A glutamate near the end of a helix marks this site on gamma-soluble NSF attachment protein from the grass family. Beside it lie a phenylalanine and other greasy side chains. Our binder is a nanobody, and residues are numbered sequentially along each chain. All structures and outcomes here are computed predictions, untested by experiment.

Target: VPCVQAYLSAIIIYLYAHDFQQAQKCYNDCSEVQGFLSSDQNRCAMKLLSAYEEGDAEEIKRAAQSSAINHLDHVVIRLARKLPTGDLQAIKKDVGGDDGDSLDEDDLT

Starting nanobody: DVQLVESGGGLVQAGGSLRVSCAASGRTSGTLLMGWFRQAPGKEREFVAAIGQLLGKTYYADSVKGRFTISRDSAKNTVYLQMNSLKPEDTAVYYCAATDGPKRLPPSSEEIYDYWGQGTQVTVSS

The predicted pose of the binder on its target:
């Protein structure tokens, strides 16, 4: 349990930092850990990663409210609640129900 | 800034195979999608294939499904396009493209890609 929680925590930290390469590497590494593939932590990680890959900000928020995250260190829980805000300061428009082409841009941080 | 460098283009006979590569360098940690577009003389640039950088999901244009395979080597920040059963219609300049940060799909939309390579020529002779 602590091992799989540590992997989920690391993935959240990397997503917050917009270091998607490390998030992906971390996820691949934990796929070799016994018990992770069937865990709630894996399901949460998969939902977060999929939502980021598709640019689905509402699903990111929804996945970040998963019960698997509530068992993590409080610092990590706080980071998860800032997703996707930490994901992207250029969540321009936030009203972009029909427009996602400006959700990018984060070189300033 | 991300820099993309394509390689592996060339001349090949119809029915043959060719593999093109796209090496990414620079600030690549923010890239979530990489893909290939191509432009034949006198035609508009069109989507070929894309691969997600988190889960490896692949996307293909209908015209290349079953013949082309996109893959990645995340350790080398490189994406490959294996092109089999090539046809003269596949003759084009192939461009690698990458996104910066999350983008709403579809991956076939040129406008979501922030970085582009210079292209590599693929010529399929009959």
């Amino acid at each position: 349990v602590p091992c799989v929680q540590a992997y989920l925590s690391a993935i959240i930290i990397y997503l917050y930092a917009h270091d998607f390469q490390q998030a992906q590497k971390c996820y691949n590494d934990c796929s070799e850990v016994q018990g992770f593939l069937s865990s709630d932590q894996n399901r949460c990680a998969m939902k977060l990663l999929s939502a980021y890959e598709e640019g689905d900000a509402e699903e990111i928020k929804r996945a970040a409210q998963s019960s698997a995250i509530n068992h993590l260190d409080h610092v990590v829980i706080r980071l998860a609640r800032k997703l996707p805000t930490g994901d992207l300061q250029a969540i321009k428009k936030d009203v972009g129900g029909d427009d996602g082409d400006s959700l990018d841009e984060d070189d300033l941080t | 800034d991300v820099q993309l460098v394509e390689s592996g283009g060339g001349l090949v006979q119809a029915g043959g195979s060719l593999r093109v590569s796209c090496a990414a360098s620079g600030r690549t940690s923010g890239t979530l999608l990489m893909g290939w577009f191509r432009q034949a003389p006198g035609k508009e640039r069109e989507f070929v294939a894309a691969i997600g950088q988190l889960l490896g999901k692949t996307y293909y244009a209908d015209s290349v499904k079953g013949r082309f395979t996109i893959s990645r080597d995340s350790a080398k920040n490189t994406v490959y396009l294996q092109m089999n059963s090539l046809k003269p219609e596949d003759t084009a300049v192939y461009y690698c493209a990458a996104t910066d940060g999350p983008k709403r799909l579809p991956p076939s939309s040129e406008e979501i890609y922030d970085y582009w390579g210079q292209g590599t020529q693929v010529t399929v002779s009959s």

At the start, the binder's CDR1 loop lies against target Asp19, Phe20 and Gln21. CDR2 makes backbone hydrogen bonds to that glutamate, Glu53, and CDR3 touches target Glu54. Each mutant builds on the best design so far, the parent.

## Position 104

Binder Arg104, in CDR3, only grazes target Gly55. Changing Arg104 to Lys enhances predicted binding, and the mutant becomes the parent. Lysine brushes target Glu54 and Gly55, while a backbone hydrogen bond to target Glu53 passes from binder Gln53 to Lys57. These small shifts don't clearly explain the gain.

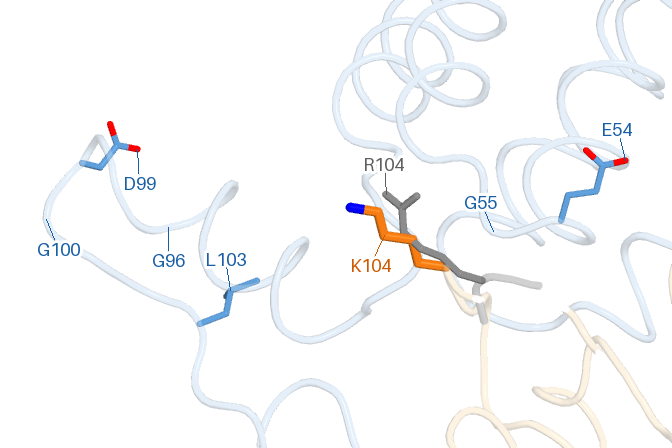
Arg104 to Lys near target Glu54 and Gly55, with the old side chain gray, the new one orange and target residues blue. Dashes in these pictures mark polar contacts in a single prediction; a bond that most other predictions lack is treated as absent in the text.

## Position 54

Binder Leu54, in CDR2, nestles among target Phe20, Gln24, Leu49 and Glu53. Leu54 to Tyr brings a large predicted loss. No reliable complex emerges, perhaps because the rigid, polar-tipped ring cannot fit leucine's hollow.

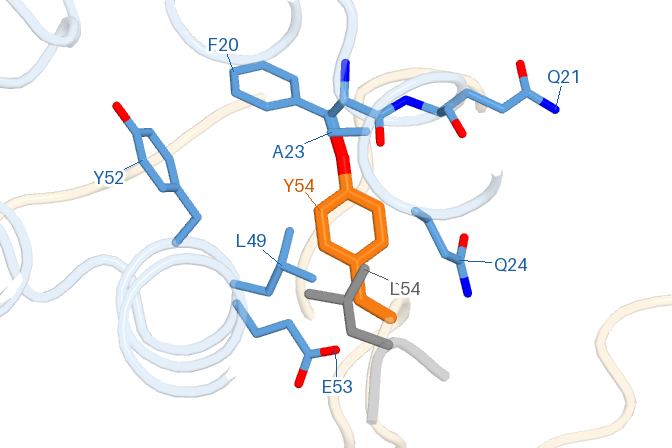
Leu54 to Tyr among target Phe20, Gln24, Leu49 and Glu53.

## Positions 30, 53 and 102

This mutant combines Gly30 to Ser, Gln53 to Met and Pro102 to Leu. The glycine skims target His18 and Phe20, the glutamine skims Gln24 and Glu53, and the proline rests on Phe20 and Tyr52.

Predicted affinity worsens, so the parent stays. Ser30 hydrogen-bonds to the target's His18 backbone and Leu102 reaches target Thr85 and Gly86, but binder Thr28 loses its hydrogen bond to target Gln21. No single mutation can be blamed.

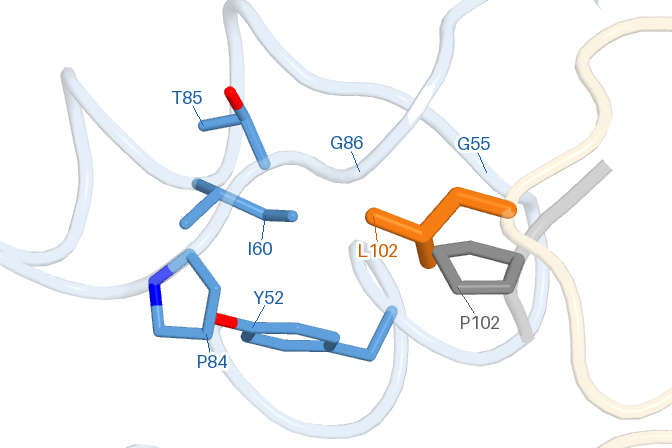
Pro102 to Leu near target Tyr52, Gly55 and Thr85, with the old binder overlaid on the new pose.

## Positions 31, 32 and 56

Next come Thr31 to Ser, Leu32 to Met and Gly56 to Ala. Binder Leu32 leans on target Phe20, Thr31 grazes that ring, and Gly56 grazes target Glu53. The mutant is predicted to hold the target far less firmly. With no dependable pose, the cause remains unclear.

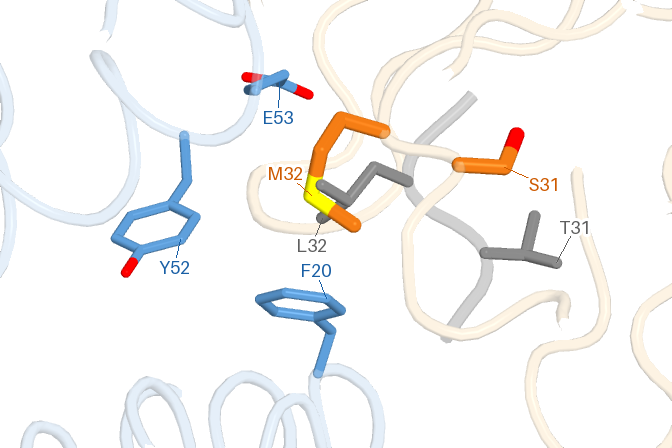
Leu32 to Met and Thr31 to Ser beside target Phe20, Tyr52 and Glu53.

## Positions 52, 54 and 59

Gly52 to His and Tyr59 to His accompany Leu54 to Tyr. Binder Gly52 and Tyr59 lightly touch target Glu53 and Glu54, respectively, while Leu54 fills its hollow. The outcome is a steep loss of computed binding, without a credible pose. Tyr54 did the same alone, so we learn little about the histidines.

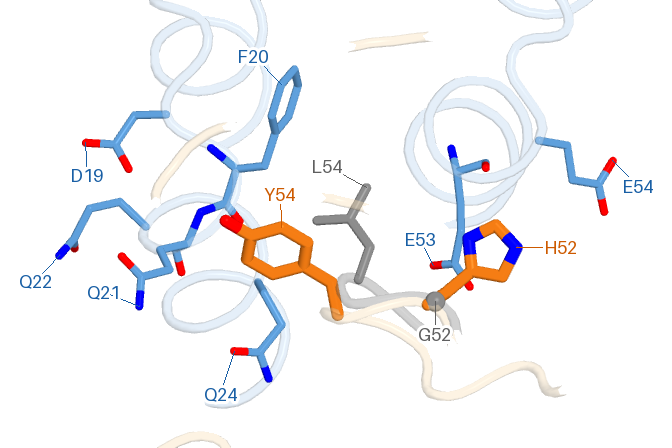
Leu54 to Tyr and Gly52 to His near target Phe20 and Glu53, overlaid on the parent's pose.

## Positions 30, 31 and 102

Here the mutations are Gly30 to Ser, Thr31 to Leu and Pro102 to Ile. All three original residues touch target Phe20, the first two only faintly, and the proline also meets target Tyr52.

The modelled complex seems more tightly bound, and all three carry forward. Ser30 bonds to the target's His18 backbone and meets Phe20, while Leu31 stays peripheral. Ile102 spreads across target Tyr52, Gly55, Pro84 and Thr85, and binder Leu32 and Leu54 also gain Tyr52. Fuller coverage of that ring may help.

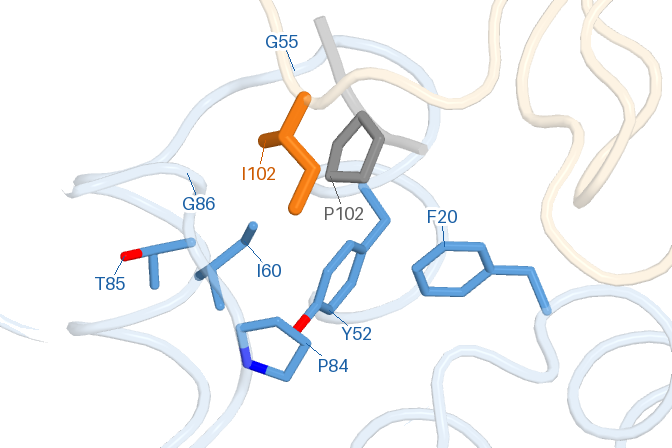
Pro102 to Ile beside target Tyr52, Gly55, Pro84 and Thr85.

## Position 32

Binder Leu32 now bridges target Phe20 and Tyr52. Changing Leu32 to Val sharply diminishes predicted binding. Valine keeps Phe20 but loses Tyr52, and binder Leu54 loses its backbone bond to target Glu53. The shorter side chain probably lacks the necessary reach.

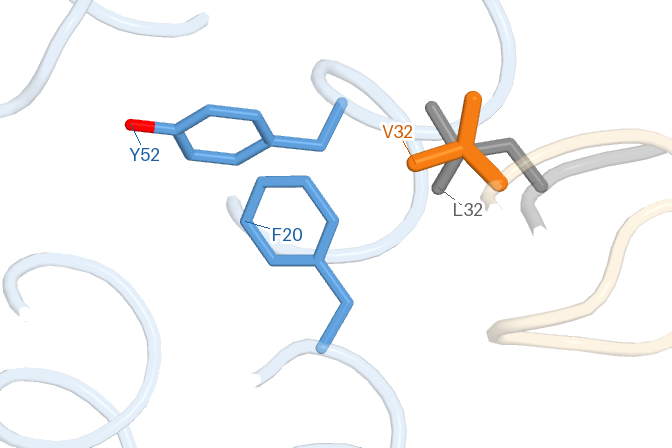
Leu32 to Val beside target Phe20 and Tyr52.

## Positions 30 and 102

Ser30 to Gly and Ile102 to Pro restore two starting residues, replacing those that meet the target's His18 backbone and the patch around Tyr52. The result is a predicted loss. The His18 bond disappears, and proline holds only Tyr52. Since Leu31 remains, at least one of Ser30 and Ile102 evidently contributes.

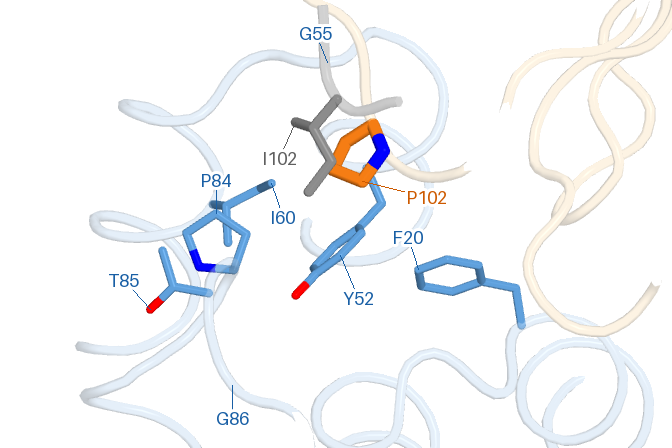
Ile102 to Pro near target Tyr52, Pro84 and Thr85.

## Position 102

Ile102 to Phe puts a ring where the binder covers target Tyr52, Gly55, Pro84 and Thr85. Predicted affinity falls steeply. Phenylalanine reaches target Ala57 and Ile60, but binder Leu54 and Lys57 lose their backbone bonds to target Glu53, and Lys104 loses one to target Gly55. The ring may wedge neighboring loops out of position.

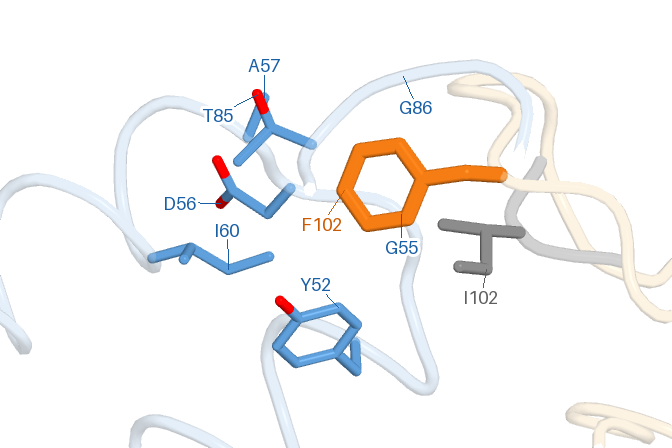
Ile102 to Phe among target Tyr52, Ala57 and Ile60.

## Position 54 again

Binder Leu54 now sits against target Phe20, Leu49, Tyr52 and Glu53. With Leu54 to Ala, the modelled grip is far weaker, and no convincing pose remains. Alanine presumably leaves the hollow empty, where tyrosine overfills it.

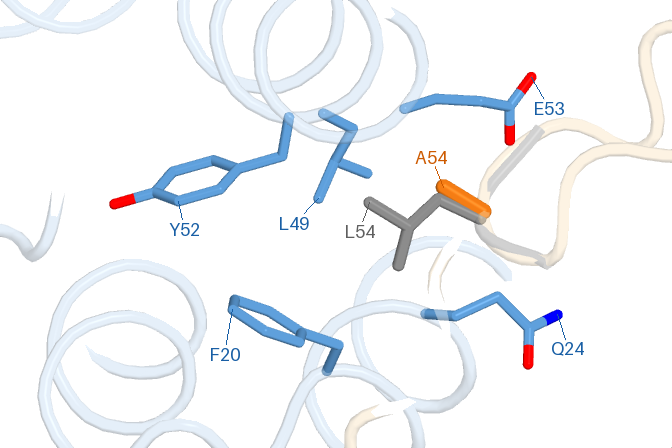
Leu54 to Ala near target Phe20, Leu49 and Tyr52, overlaid on the parent's pose.

## Position 104 again

In this parent, binder Lys104 forms a salt bridge with target Asp56 and a backbone bond with target Gly55. The outcome of Lys104 to Gln is a loss of predicted binding. Neutral glutamine gives up both and rests on target Ala57. Charge probably matters, though arginine's earlier showing suggests shape does too.

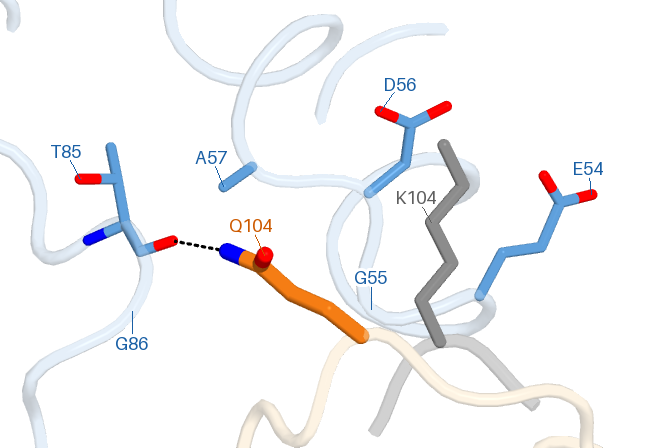
Lys104 to Gln near target Gly55, Asp56 and Ala57.

## Positions 32 and 56

Leu32 to Arg is paired with Gly56 to Leu. The old leucine spans target Phe20 and Tyr52, and the glycine grazes target Glu53.

The computed complex seems tighter, making this the parent. Arg32 keeps Phe20, reaches target Gly55 and hydrogen-bonds to the target's Glu53 backbone. Leu56 adds its own backbone bond to Glu53, although binder Lys57 loses a salt bridge with target Glu54. Arginine's greasy stem and charged tip plausibly suit an aromatic ring beside an acidic patch, but neither mutation is tested alone.

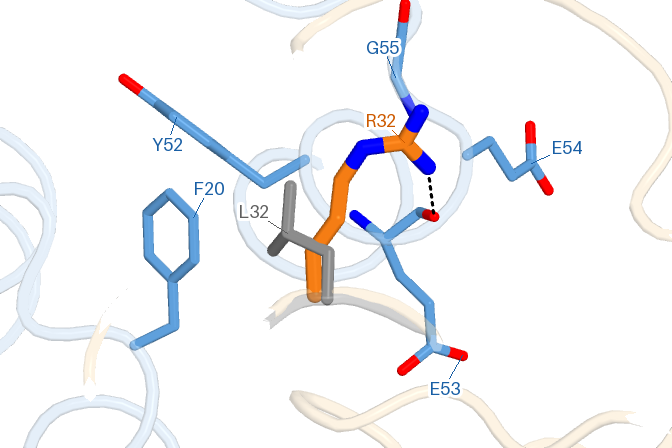
Leu32 to Arg beside target Phe20, Glu53 and Gly55.

## Positions 54 and 103

Leu54 to Met changes the residue in the hollow, and Lys103 to Leu changes one that skims target Glu54 and Gly55. Predicted binding is diminished. Both keep the same partners, but binder Leu56 loses its bond to target Glu53. Methionine's flexibility or the loss of positive charge could be responsible.

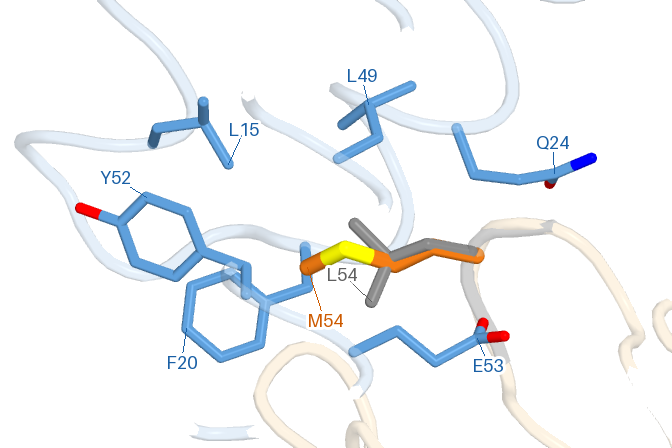
Leu54 to Met among target Phe20, Leu49 and Tyr52, with the old binder overlaid on the new pose.

## Positions 32 and 102

Arg32 to Asp and Ile102 to Thr replace the binder's link to target Phe20 and Glu53 and its cover over target Tyr52, Gly55 and Ala57. The predicted loss is large, with no trustworthy pose. Aspartate may be repelled by the acidic patch, and threonine offers less greasy surface.

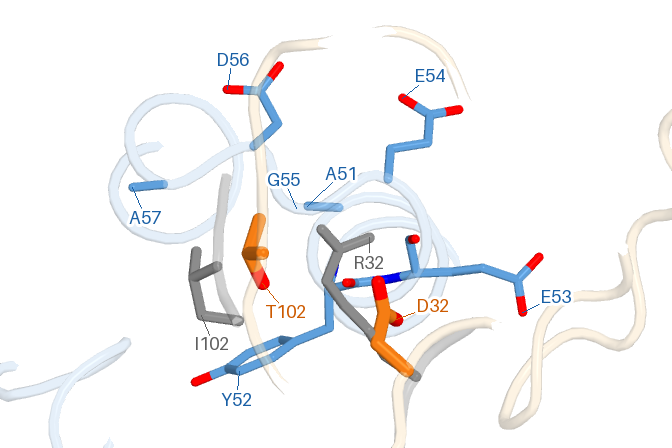
Ile102 to Thr and Arg32 to Asp near target Tyr52 and Glu53, overlaid on the parent's pose.

## Positions 29 and 32

Ser29 to Gln comes with Arg32 to Ala. The serine rests on target Asp19 and pairs backbones with Phe20 and Gln21, while the arginine spans target Phe20, Glu53 and Gly55.

Computed affinity drops sharply. Gln29 preserves serine's contacts, but Ala32 keeps only Phe20. The pose shifts, and binder Ser30 loses its bond to target His18. Lost reach at position 32 is a likely, though unisolated, cause.

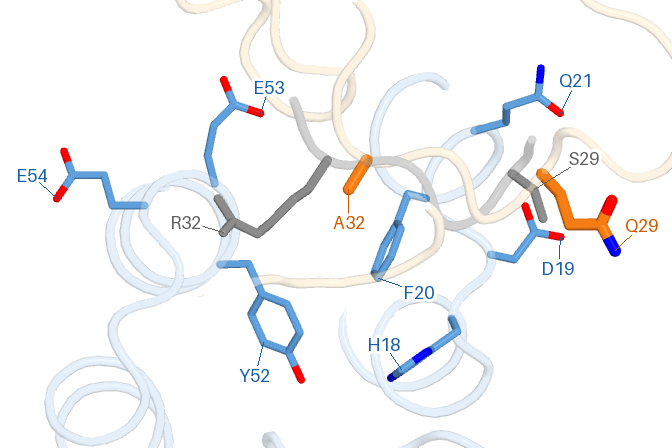
Ser29 to Gln and Arg32 to Ala near target Asp19, Phe20 and Glu53.

## Positions 29, 52 and 55

This mutant carries Ser29 to Trp, Gly52 to Val and Leu55 to Thr. Binder Ser29 lies along target Asp19 to Gln21, Gly52 grazes target Glu53, and Leu55 covers target Tyr27, Met46, Leu49 and Ser50.

It is predicted to hold far less firmly, and no reliable pose appears. Crowding at 29 or 52, or thinner hydrophobic packing at 55, could each be the reason.

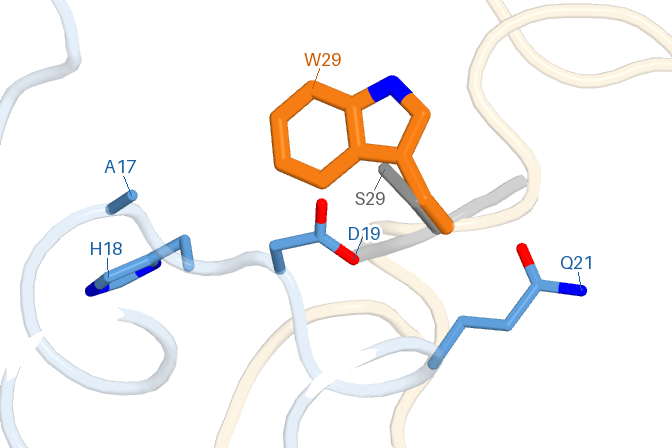
Ser29 to Trp near target His18, Asp19 and Gln21, overlaid on the parent's pose.

## What the target wants

The best design carries Ser30, Leu31, Arg32, Leu56, Ile102 and Lys104. Its modelled interface is confident, and it is predicted to bind far better than the starting nanobody.

Final nanobody: DVQLVESGGGLVQAGGSLRVSCAASGRTSSLRLMGWFRQAPGKEREFVAAIGQLLLKTYYADSVKGRFTISRDSAKNTVYLQMNSLKPEDTAVYYCAATDGIKKLPPSSEEIYDYWGQGTQVTVSS

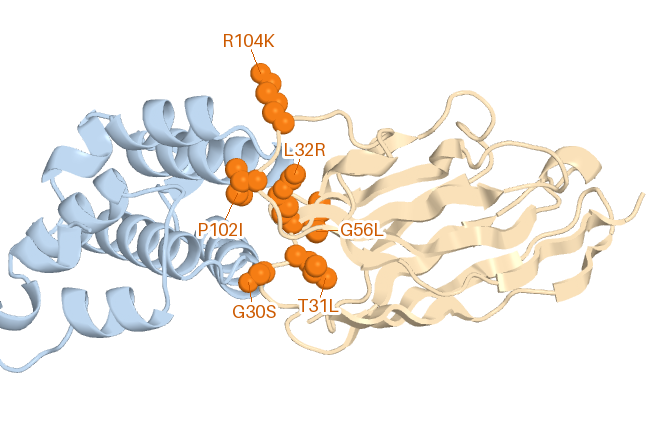
The final complex, with the target pale blue, the binder pale orange and changed side chains as orange spheres.

The predictions favor a CDR2 whose backbone hydrogen-bonds to target Glu53, with Leu54 filling the hollow between target Phe20, Leu49 and Tyr52. Binder Leu55 covers the greasy patch at target Tyr27 and Met46, though it is never varied alone. In CDR1, they favor serines at 29 and 30 along the target's backbone, and a side chain at 32 that reaches beyond Phe20, with arginine doing best alongside Leu56. In CDR3, they favor medium-sized, hydrophobic Ile102 on target Tyr52 and positively charged Lys104 beside target Asp56.

They disfavor aromatic rings at binder positions 54 and 102, short side chains at 32 and 54, and a neutral residue such as glutamine at 104. Extra contacts appear to be a poor trade when they cost the backbone bonds around target Glu53 and Gly55.